User: The target is a DUF1643 domain-containing protein from Pseudomonadota.

Target sequence: MADRITRRHSDGGRRSTAVFSRCGVYRYALTREWGQGRRIAFVMLNPSVADHRRNDPTIARCESRARDLGATGYRIVNLFAFRATYPQELRGAADPVGPGNDATIRRAAAWADLVICAWGADGALLDRGAEVARMLRRDGYRLCHFGLTKNGAPRHPLYLPRALQPSFWD

Starting minibinder sequence: LTERAQRLSPRQKKLLREFKREFLGAARKGASLIDLIYIAAKYYRQAVPDLQLEIMDVFEPVTA

Computed backbone of the complex, before any changes:
Amino acid sequence: MADRITRRHSDGGRRSTAVFSRCGVYRYALTREWGQGRRIAFVMLNPSVADHRRNDPTIARCESRARDLGATGYRIVNLFAFRATYPQELRGAADPVGPGNDATIRRAAAWADLVICAWGADGALLDRGAEVARMLRRDGYRLCHFGLTKNGAPRHPLYLPRALQPSFWD
Amino acid sequence: LTERAQRLSPRQKKLLREFKREFLGAARKGASLIDLIYIAAKYYRQAVPDLQLEIMDVFEPVTA
Repeated sequence: MADRITRRHSDGGRRSTAVFSRCGVYRYALTREWGQGRRIAFVMLNPSVADHRRNDPTIARCESRARDLGATGYRIVNLFAFRATYPQELRGAADPVGPGNDATIRRAAAWADLVICAWGADGALLDRGAEVARMLRRDGYRLCHFGLTKNGAPRHPLYLPRALQPSFWD
Repeated sequence: LTERAQRLSPRQKKLLREFKREFLGAARKGASLIDLIYIAAKYYRQAVPDLQLEIMDVFEPVTA
């Protein structure tokens, strides 16, 4: 927690905040807001290593869905805060979750009006998806998803229809 | 009131009444599915487990 850096950016009425570890290995949260309305927390698998200078297709899709769902802000948090391009890199990391990441996820859920899980099948690694879902349900949140894989994991939003509405998870 | 709802505390019974008023009222006015989801989520996080079940029992038939 103490070794975190917050980076901020504003343009065109959109304010952005990203929280990284000082060493750059982890990205704990990315928040974007453009009004004082409804807020969505997206719980994803892990952040990409792609930096702020390149479009991240996952972040772009989450933002467009947040706008289509009537939100004026969203926050992305992750099962694993470790920055990686490919999910198999998580298996090689000593601490893919990252120090204090559970608290970051819980703060995002408390901040949001809806919690949407979309981490995909790889959320089974270390039983992490089930662990986070249990933690948030115990806190009293009703979780949403855009669809489930055949094994019951909440699907990643990339390649899903844009008009797809979220459903309550169970 | 179901048997489960009858066991709720007075505060939780008040929340159930408020939820029904807001949720069913919005549904009658043609609220979108996402608006109904936002309402249910708002009350769900204030609810004890028995009330969470009551909320979902109201939600499901309306949005099915």

Model: All structures and binding effects here are computed estimates that await experimental confirmation.

User: Binder I34 rests against target L69 and P166, while binder Q52 grazes target G140. Say we introduce I34Y and Q52T. Gain, loss, or no real change?

Model: A large predicted loss, so the starting design remains the parent sequence. No reliable binding arrangement emerges. Tyrosine may be too bulky here, but the two edits can't be separated.

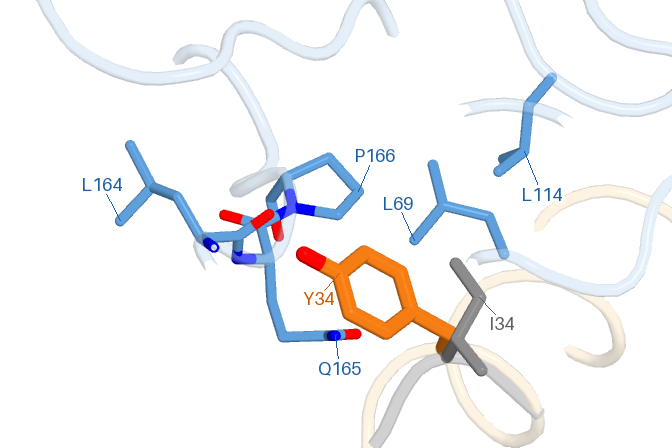
I34Y overlaid on the parent pose near target L69 and P166, with the old side chain gray, the new orange and target residues blue. In every panel, a dashed line is a polar contact in that particular model; a bond that most other predictions lack is treated as absent in the text.

User: Binder Y38 contacts target R38, D113 and L114 and hydrogen-bonds to the target's L69 backbone. Would Y38L compromise the hold?

Model: Yes, the predicted hold weakens greatly. Leucine keeps target R38 and D113 but loses L114 and the hydrogen bond, and binder I34 and R45 also shed contacts. It probably lacks the ring's reach.

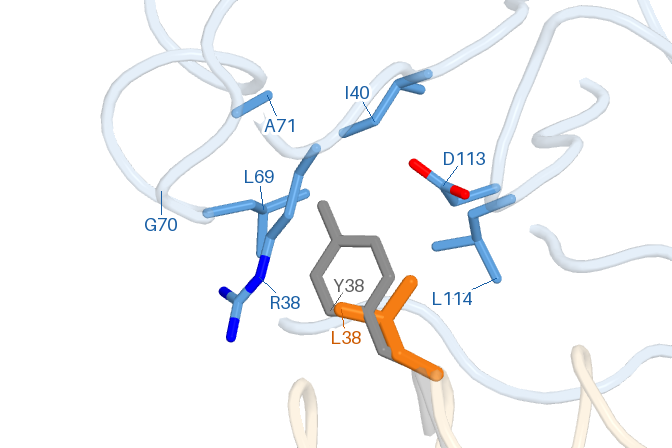
Y38L beside target R38, L69, D113 and L114.

User: Binder R11, in helix 2, has no lasting target contact. Is the R11K design a stronger binder?

Model: No, it is predicted to bind about as well, and isn't kept. Lysine preserves the charge and likewise stays off the target.

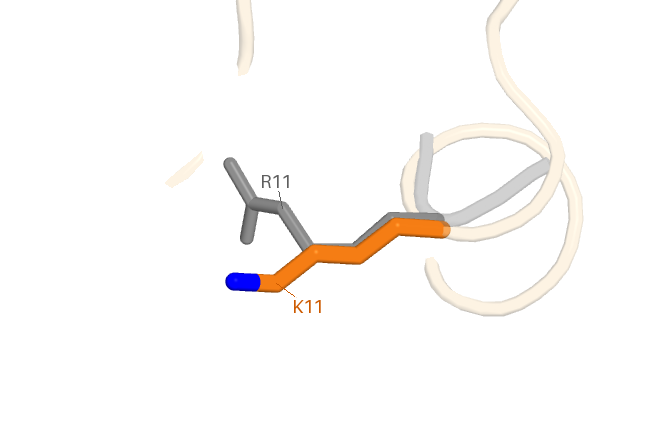
R11K, with no target residue nearby.

User: In helix 3, binder I37 meets target L114, P166 and F168, and binder A41 also touches F168. How do I37F and A41N look together?

Model: Poor; predicted binding deteriorates sharply. Phenylalanine adds target C144 and asparagine adds target R142, but the binder shifts and its Y38 loses target L114 and the L69 hydrogen bond. Extra bulk at either position may unseat the helix.

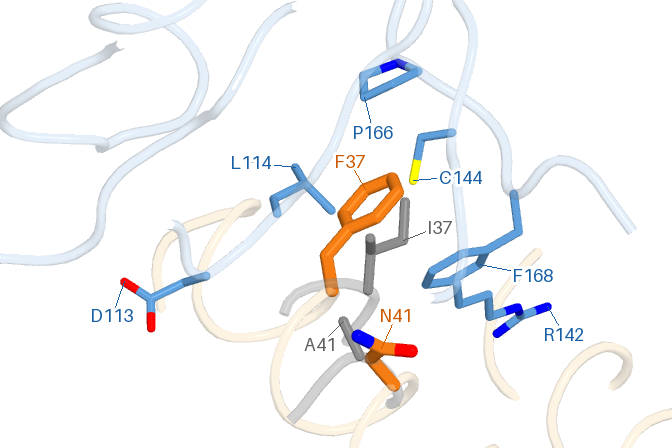
I37F and A41N among target L114, R142, C144, P166 and F168.

User: Binder L1 sits in a loop with no stable target contact. Gain, loss, or no real change with L1M?

Model: A predicted loss. Methionine doesn't engage the target either, so the contacts offer no explanation.

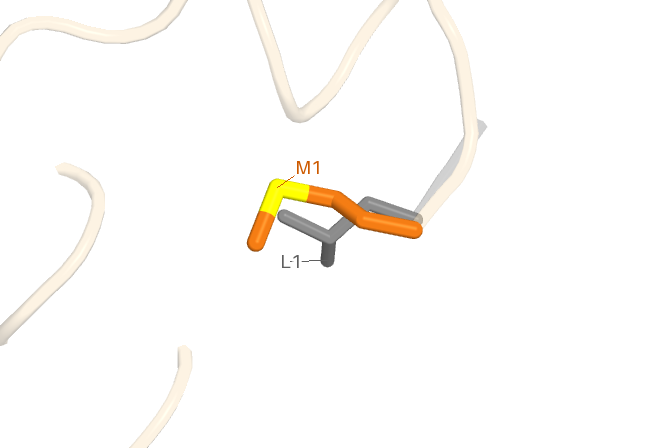
L1M, with no target residue close enough to draw.

User: Binder L33 touches target Q165, and binder A40 touches target F168. Would L33I with A40I loosen the hold?

Model: Yes, the modelled hold is far weaker. Both isoleucines keep those partners, but binder A41 loses target F168. A branched side chain at position 40 might prop the helix away from that ring, though neither edit is tested alone.

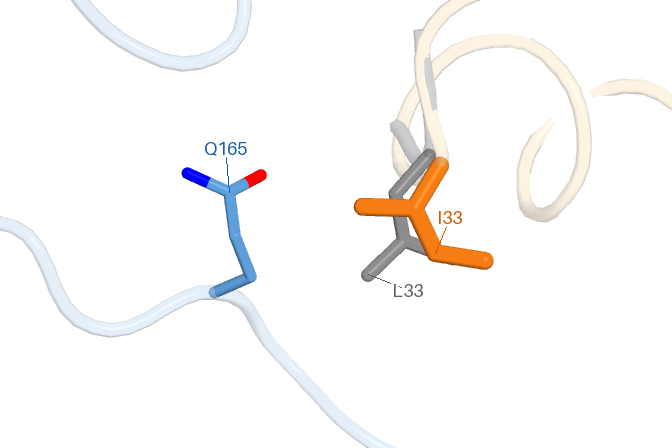
L33I next to target Q165.

User: Binder T2 is a loop residue off the interface. Does T2S make a stronger binder?

Model: No, predicted binding is about the same, and the parent sequence stays. Serine also lacks a target partner. Binder R45 lets go of target D113, suggesting that contact is dispensable.

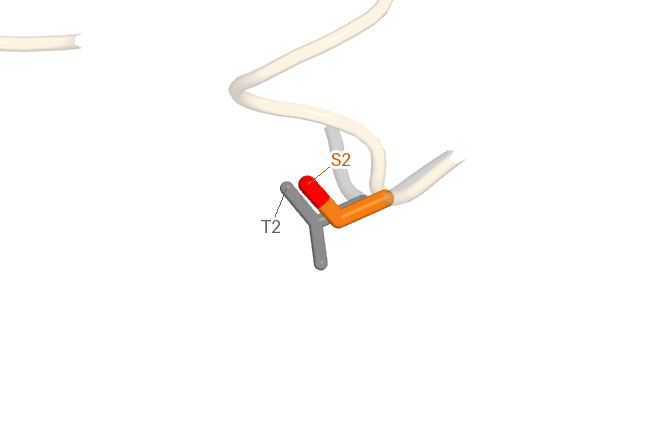
T2S, with no target residue in range.

User: Binder Y44 lies against target G140, Y141 and R142. How does Y44R look?

Model: Poor; computed binding falls steeply, and the binder has no dependable placement. Arginine removes an aromatic surface and brings positive charge near target R142, both plausibly harmful.

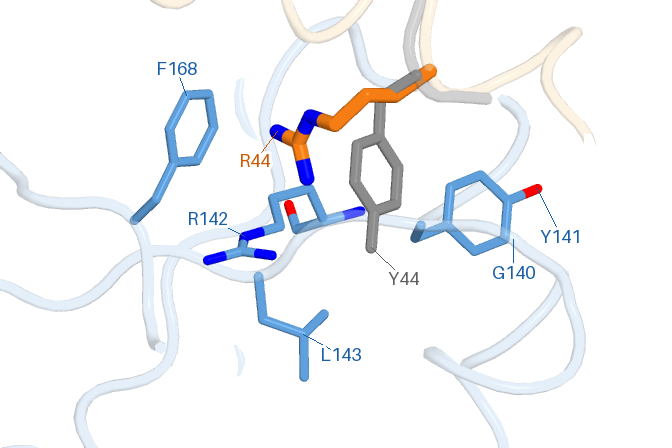
Y44R overlaid on the parent pose beside target G140, Y141 and R142.

User: Say we make I34S alone, where the binder's isoleucine meets target L69 and P166. Gain, loss, or neither?

Model: A large predicted loss. The binder docks differently, with serine touching target P87 and hydrogen-bonding to target D122. A small polar group probably cannot anchor it on the original hydrophobic patch.

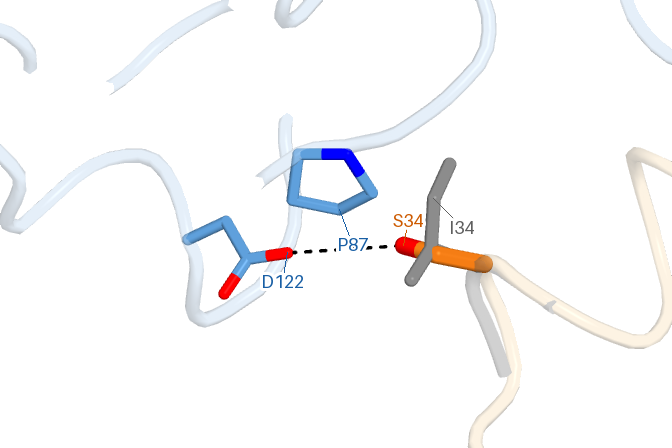
I34S near target P87 and D122, with the old binder overlaid on the new pose.

User: Binder I37 contacts target L114, P166 and F168, while binder M56, in helix 4, contacts target R142 and F168. Would I37Y with M56E compromise the hold?

Model: Yes, severely, in the prediction. Tyrosine adds target L69 and a hydrogen bond to the target's P166 backbone, but glutamate disengages and the binder shifts. Crowding at 37 or lost hydrophobic packing at 56 could outweigh the new bond.

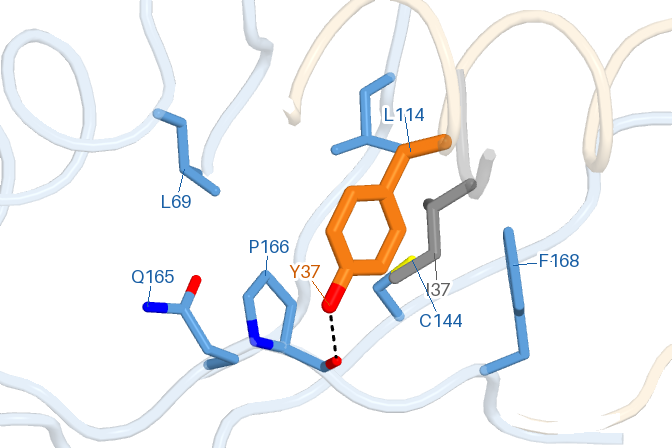
I37Y among target L69, L114, P166 and F168.

User: Binder L33 leans on target Q165. Is the L33T design a stronger binder?

Model: Yes, it is predicted to be stronger, and becomes the parent sequence. Threonine makes no lasting target contact, and binder R45 loses target D113, so the contacts don't explain the gain. Leucine's packing on target Q165 appears unnecessary.

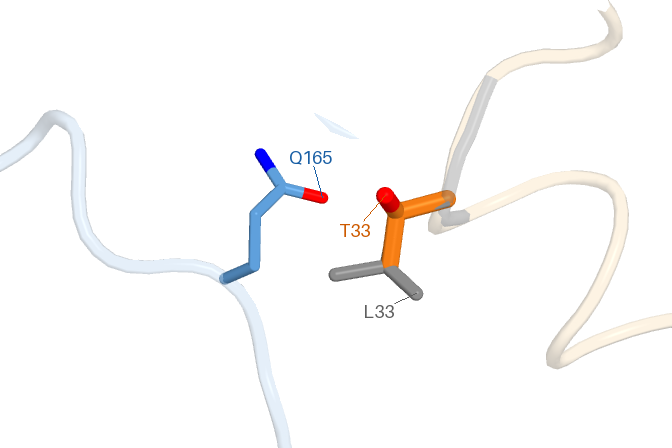
L33T beside target Q165.

User: Binder Q52 brushes target G140, and binder M56 rests on target R142 and F168. How do Q52N and M56A look?

Model: Poor; expected binding drops greatly. Neither new residue holds the target, and binder F59 loses target F168, although binder R45 regains target D113. Shortening methionine plausibly loosens helix 4, but Q52N may contribute.

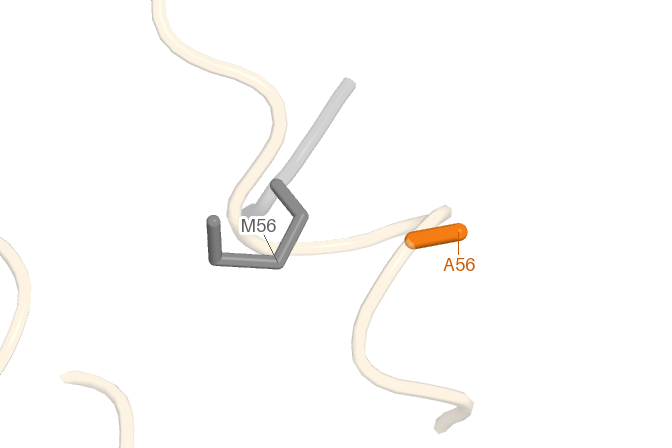
M56A with the old binder overlaid on the new pose and no target residue nearby.

User: Binder A41 touches target F168, while binder R45 lies on target Y141 and hydrogen-bonds to the target's A112 backbone. Say we introduce A41M and R45W. Gain, loss, or no real change?

Model: A large predicted loss, with no convincing docked structure. Methionine may crowd target F168, and tryptophan may be unable to replace arginine's hydrogen bonding. Either could be responsible.

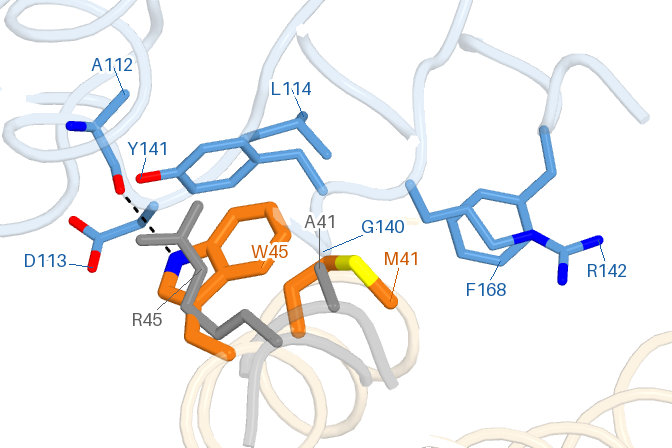
A41M and R45W near target A112, Y141 and F168.

User: Would R45K alone compromise the hold, given that arginine's contacts with target A112 and Y141?

Model: Yes, the predicted hold weakens. Lysine keeps target Y141 but loses the A112 hydrogen bond. Arginine's longer, forked tip probably reaches that backbone more readily.

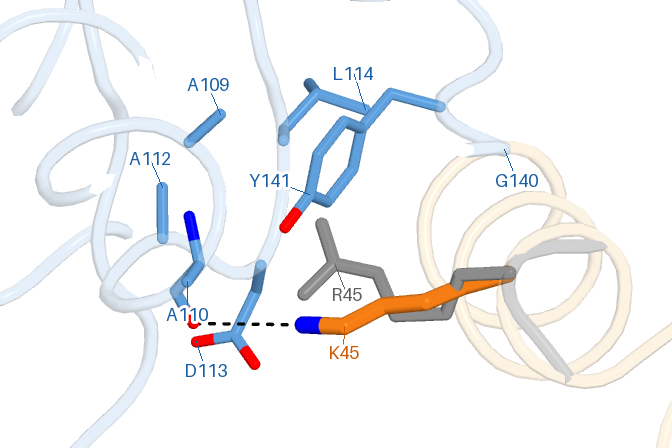
R45K beside target A112, D113 and Y141.

User: Binder Y38 engages target R38, D113, L114 and the L69 backbone. Is the Y38D design stronger?

Model: No, it is predicted to be far weaker. The binder takes another position, where aspartate forms salt bridges with target R61 and R162. The original site likely needs a broad ring, and target D113 may repel the acid.

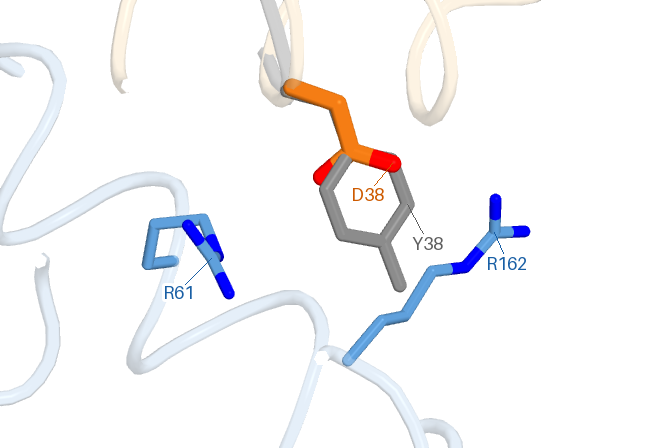
Y38D near target R61 and R162, with the old binder overlaid on the new pose.

User: Binder I37 meets target L114, P166 and F168, and binder Y44 covers target G140, Y141 and R142. How do I37L and Y44F look?

Model: Poor; modelled binding is far worse. Leucine loses target L114, while phenylalanine keeps tyrosine's partners. That hints that isoleucine's branching matters, though the missing hydroxyl at 44 can't be ruled out.

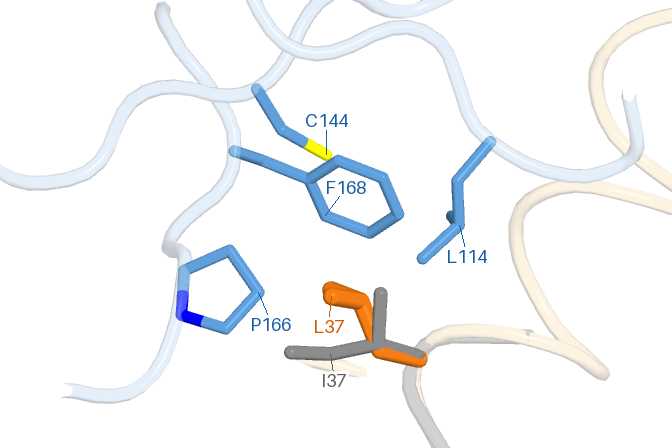
I37L among target L114, P166 and F168.

User: Binder T2 is off the interface, and binder Y38 contacts target R38, D113, L114 and the L69 backbone. Say we combine T2S and Y38F. Gain, loss, or no real change?

Model: A predicted gain, and both edits enter the parent sequence. Phenylalanine gives up the hydrogen bond, keeps the other partners and adds target I40, while serine stays off the target. Since T2S alone changes little in the earlier parent sequence, Y38F is the likelier cause, perhaps through snugger hydrophobic packing.

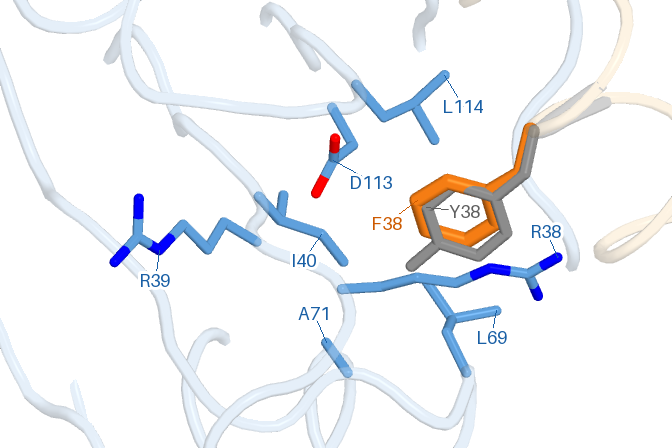
Y38F among target R38, I40, L69, D113 and L114.

User: Which design is best overall?

Model: The one carrying T2S, L33T and Y38F. It has a confidently modelled interface and is predicted to bind far better than the start.

Final sequence: LSERAQRLSPRQKKLLREFKREFLGAARKGASTIDLIFIAAKYYRQAVPDLQLEIMDVFEPVTA

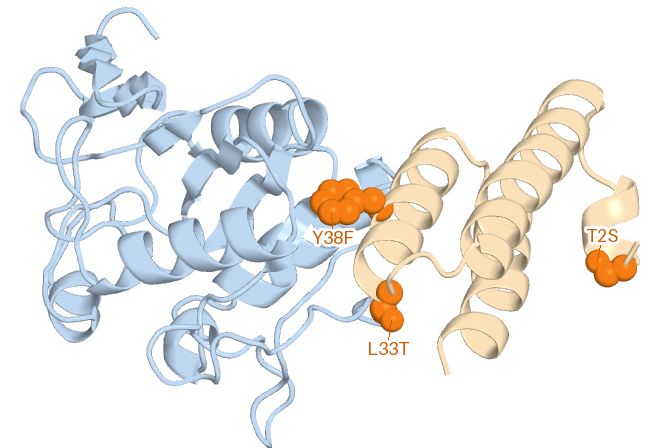
The final complex, with the target pale blue, the binder pale orange and side chains that differ from the start as orange spheres.

User: What does this target want from a binder?

Model: The predictions favor a closely fitted, largely hydrophobic face on helix 3. Binder I34 sits on target L69 and P166, and binder I37 on target L114 and F168. Binder position 38 does best with an aromatic ring, apparently phenylalanine, reaching target I40 and L114. Small alanines at binder positions 40 and 41 seem to leave room for target F168, which binder M56 and F59 also cover from helix 4.

They also favor binder Y44 along target G140 to R142, and binder R45 bonding to the target's A112 backbone. Binder D35 forms a salt bridge with target R38, though no edit tests it. At binder position 33, threonine is preferred to leucine despite making no lasting contact.

The predictions argue against serine at binder position 34, losing the ring at 38 or 44, and lysine at 45. Reshaping 37, enlarging 40 or 41, and replacing methionine at 56 also look risky, but that evidence comes only from paired edits. New contacts bring no predicted benefit in the designs where the binder moves from its original seat.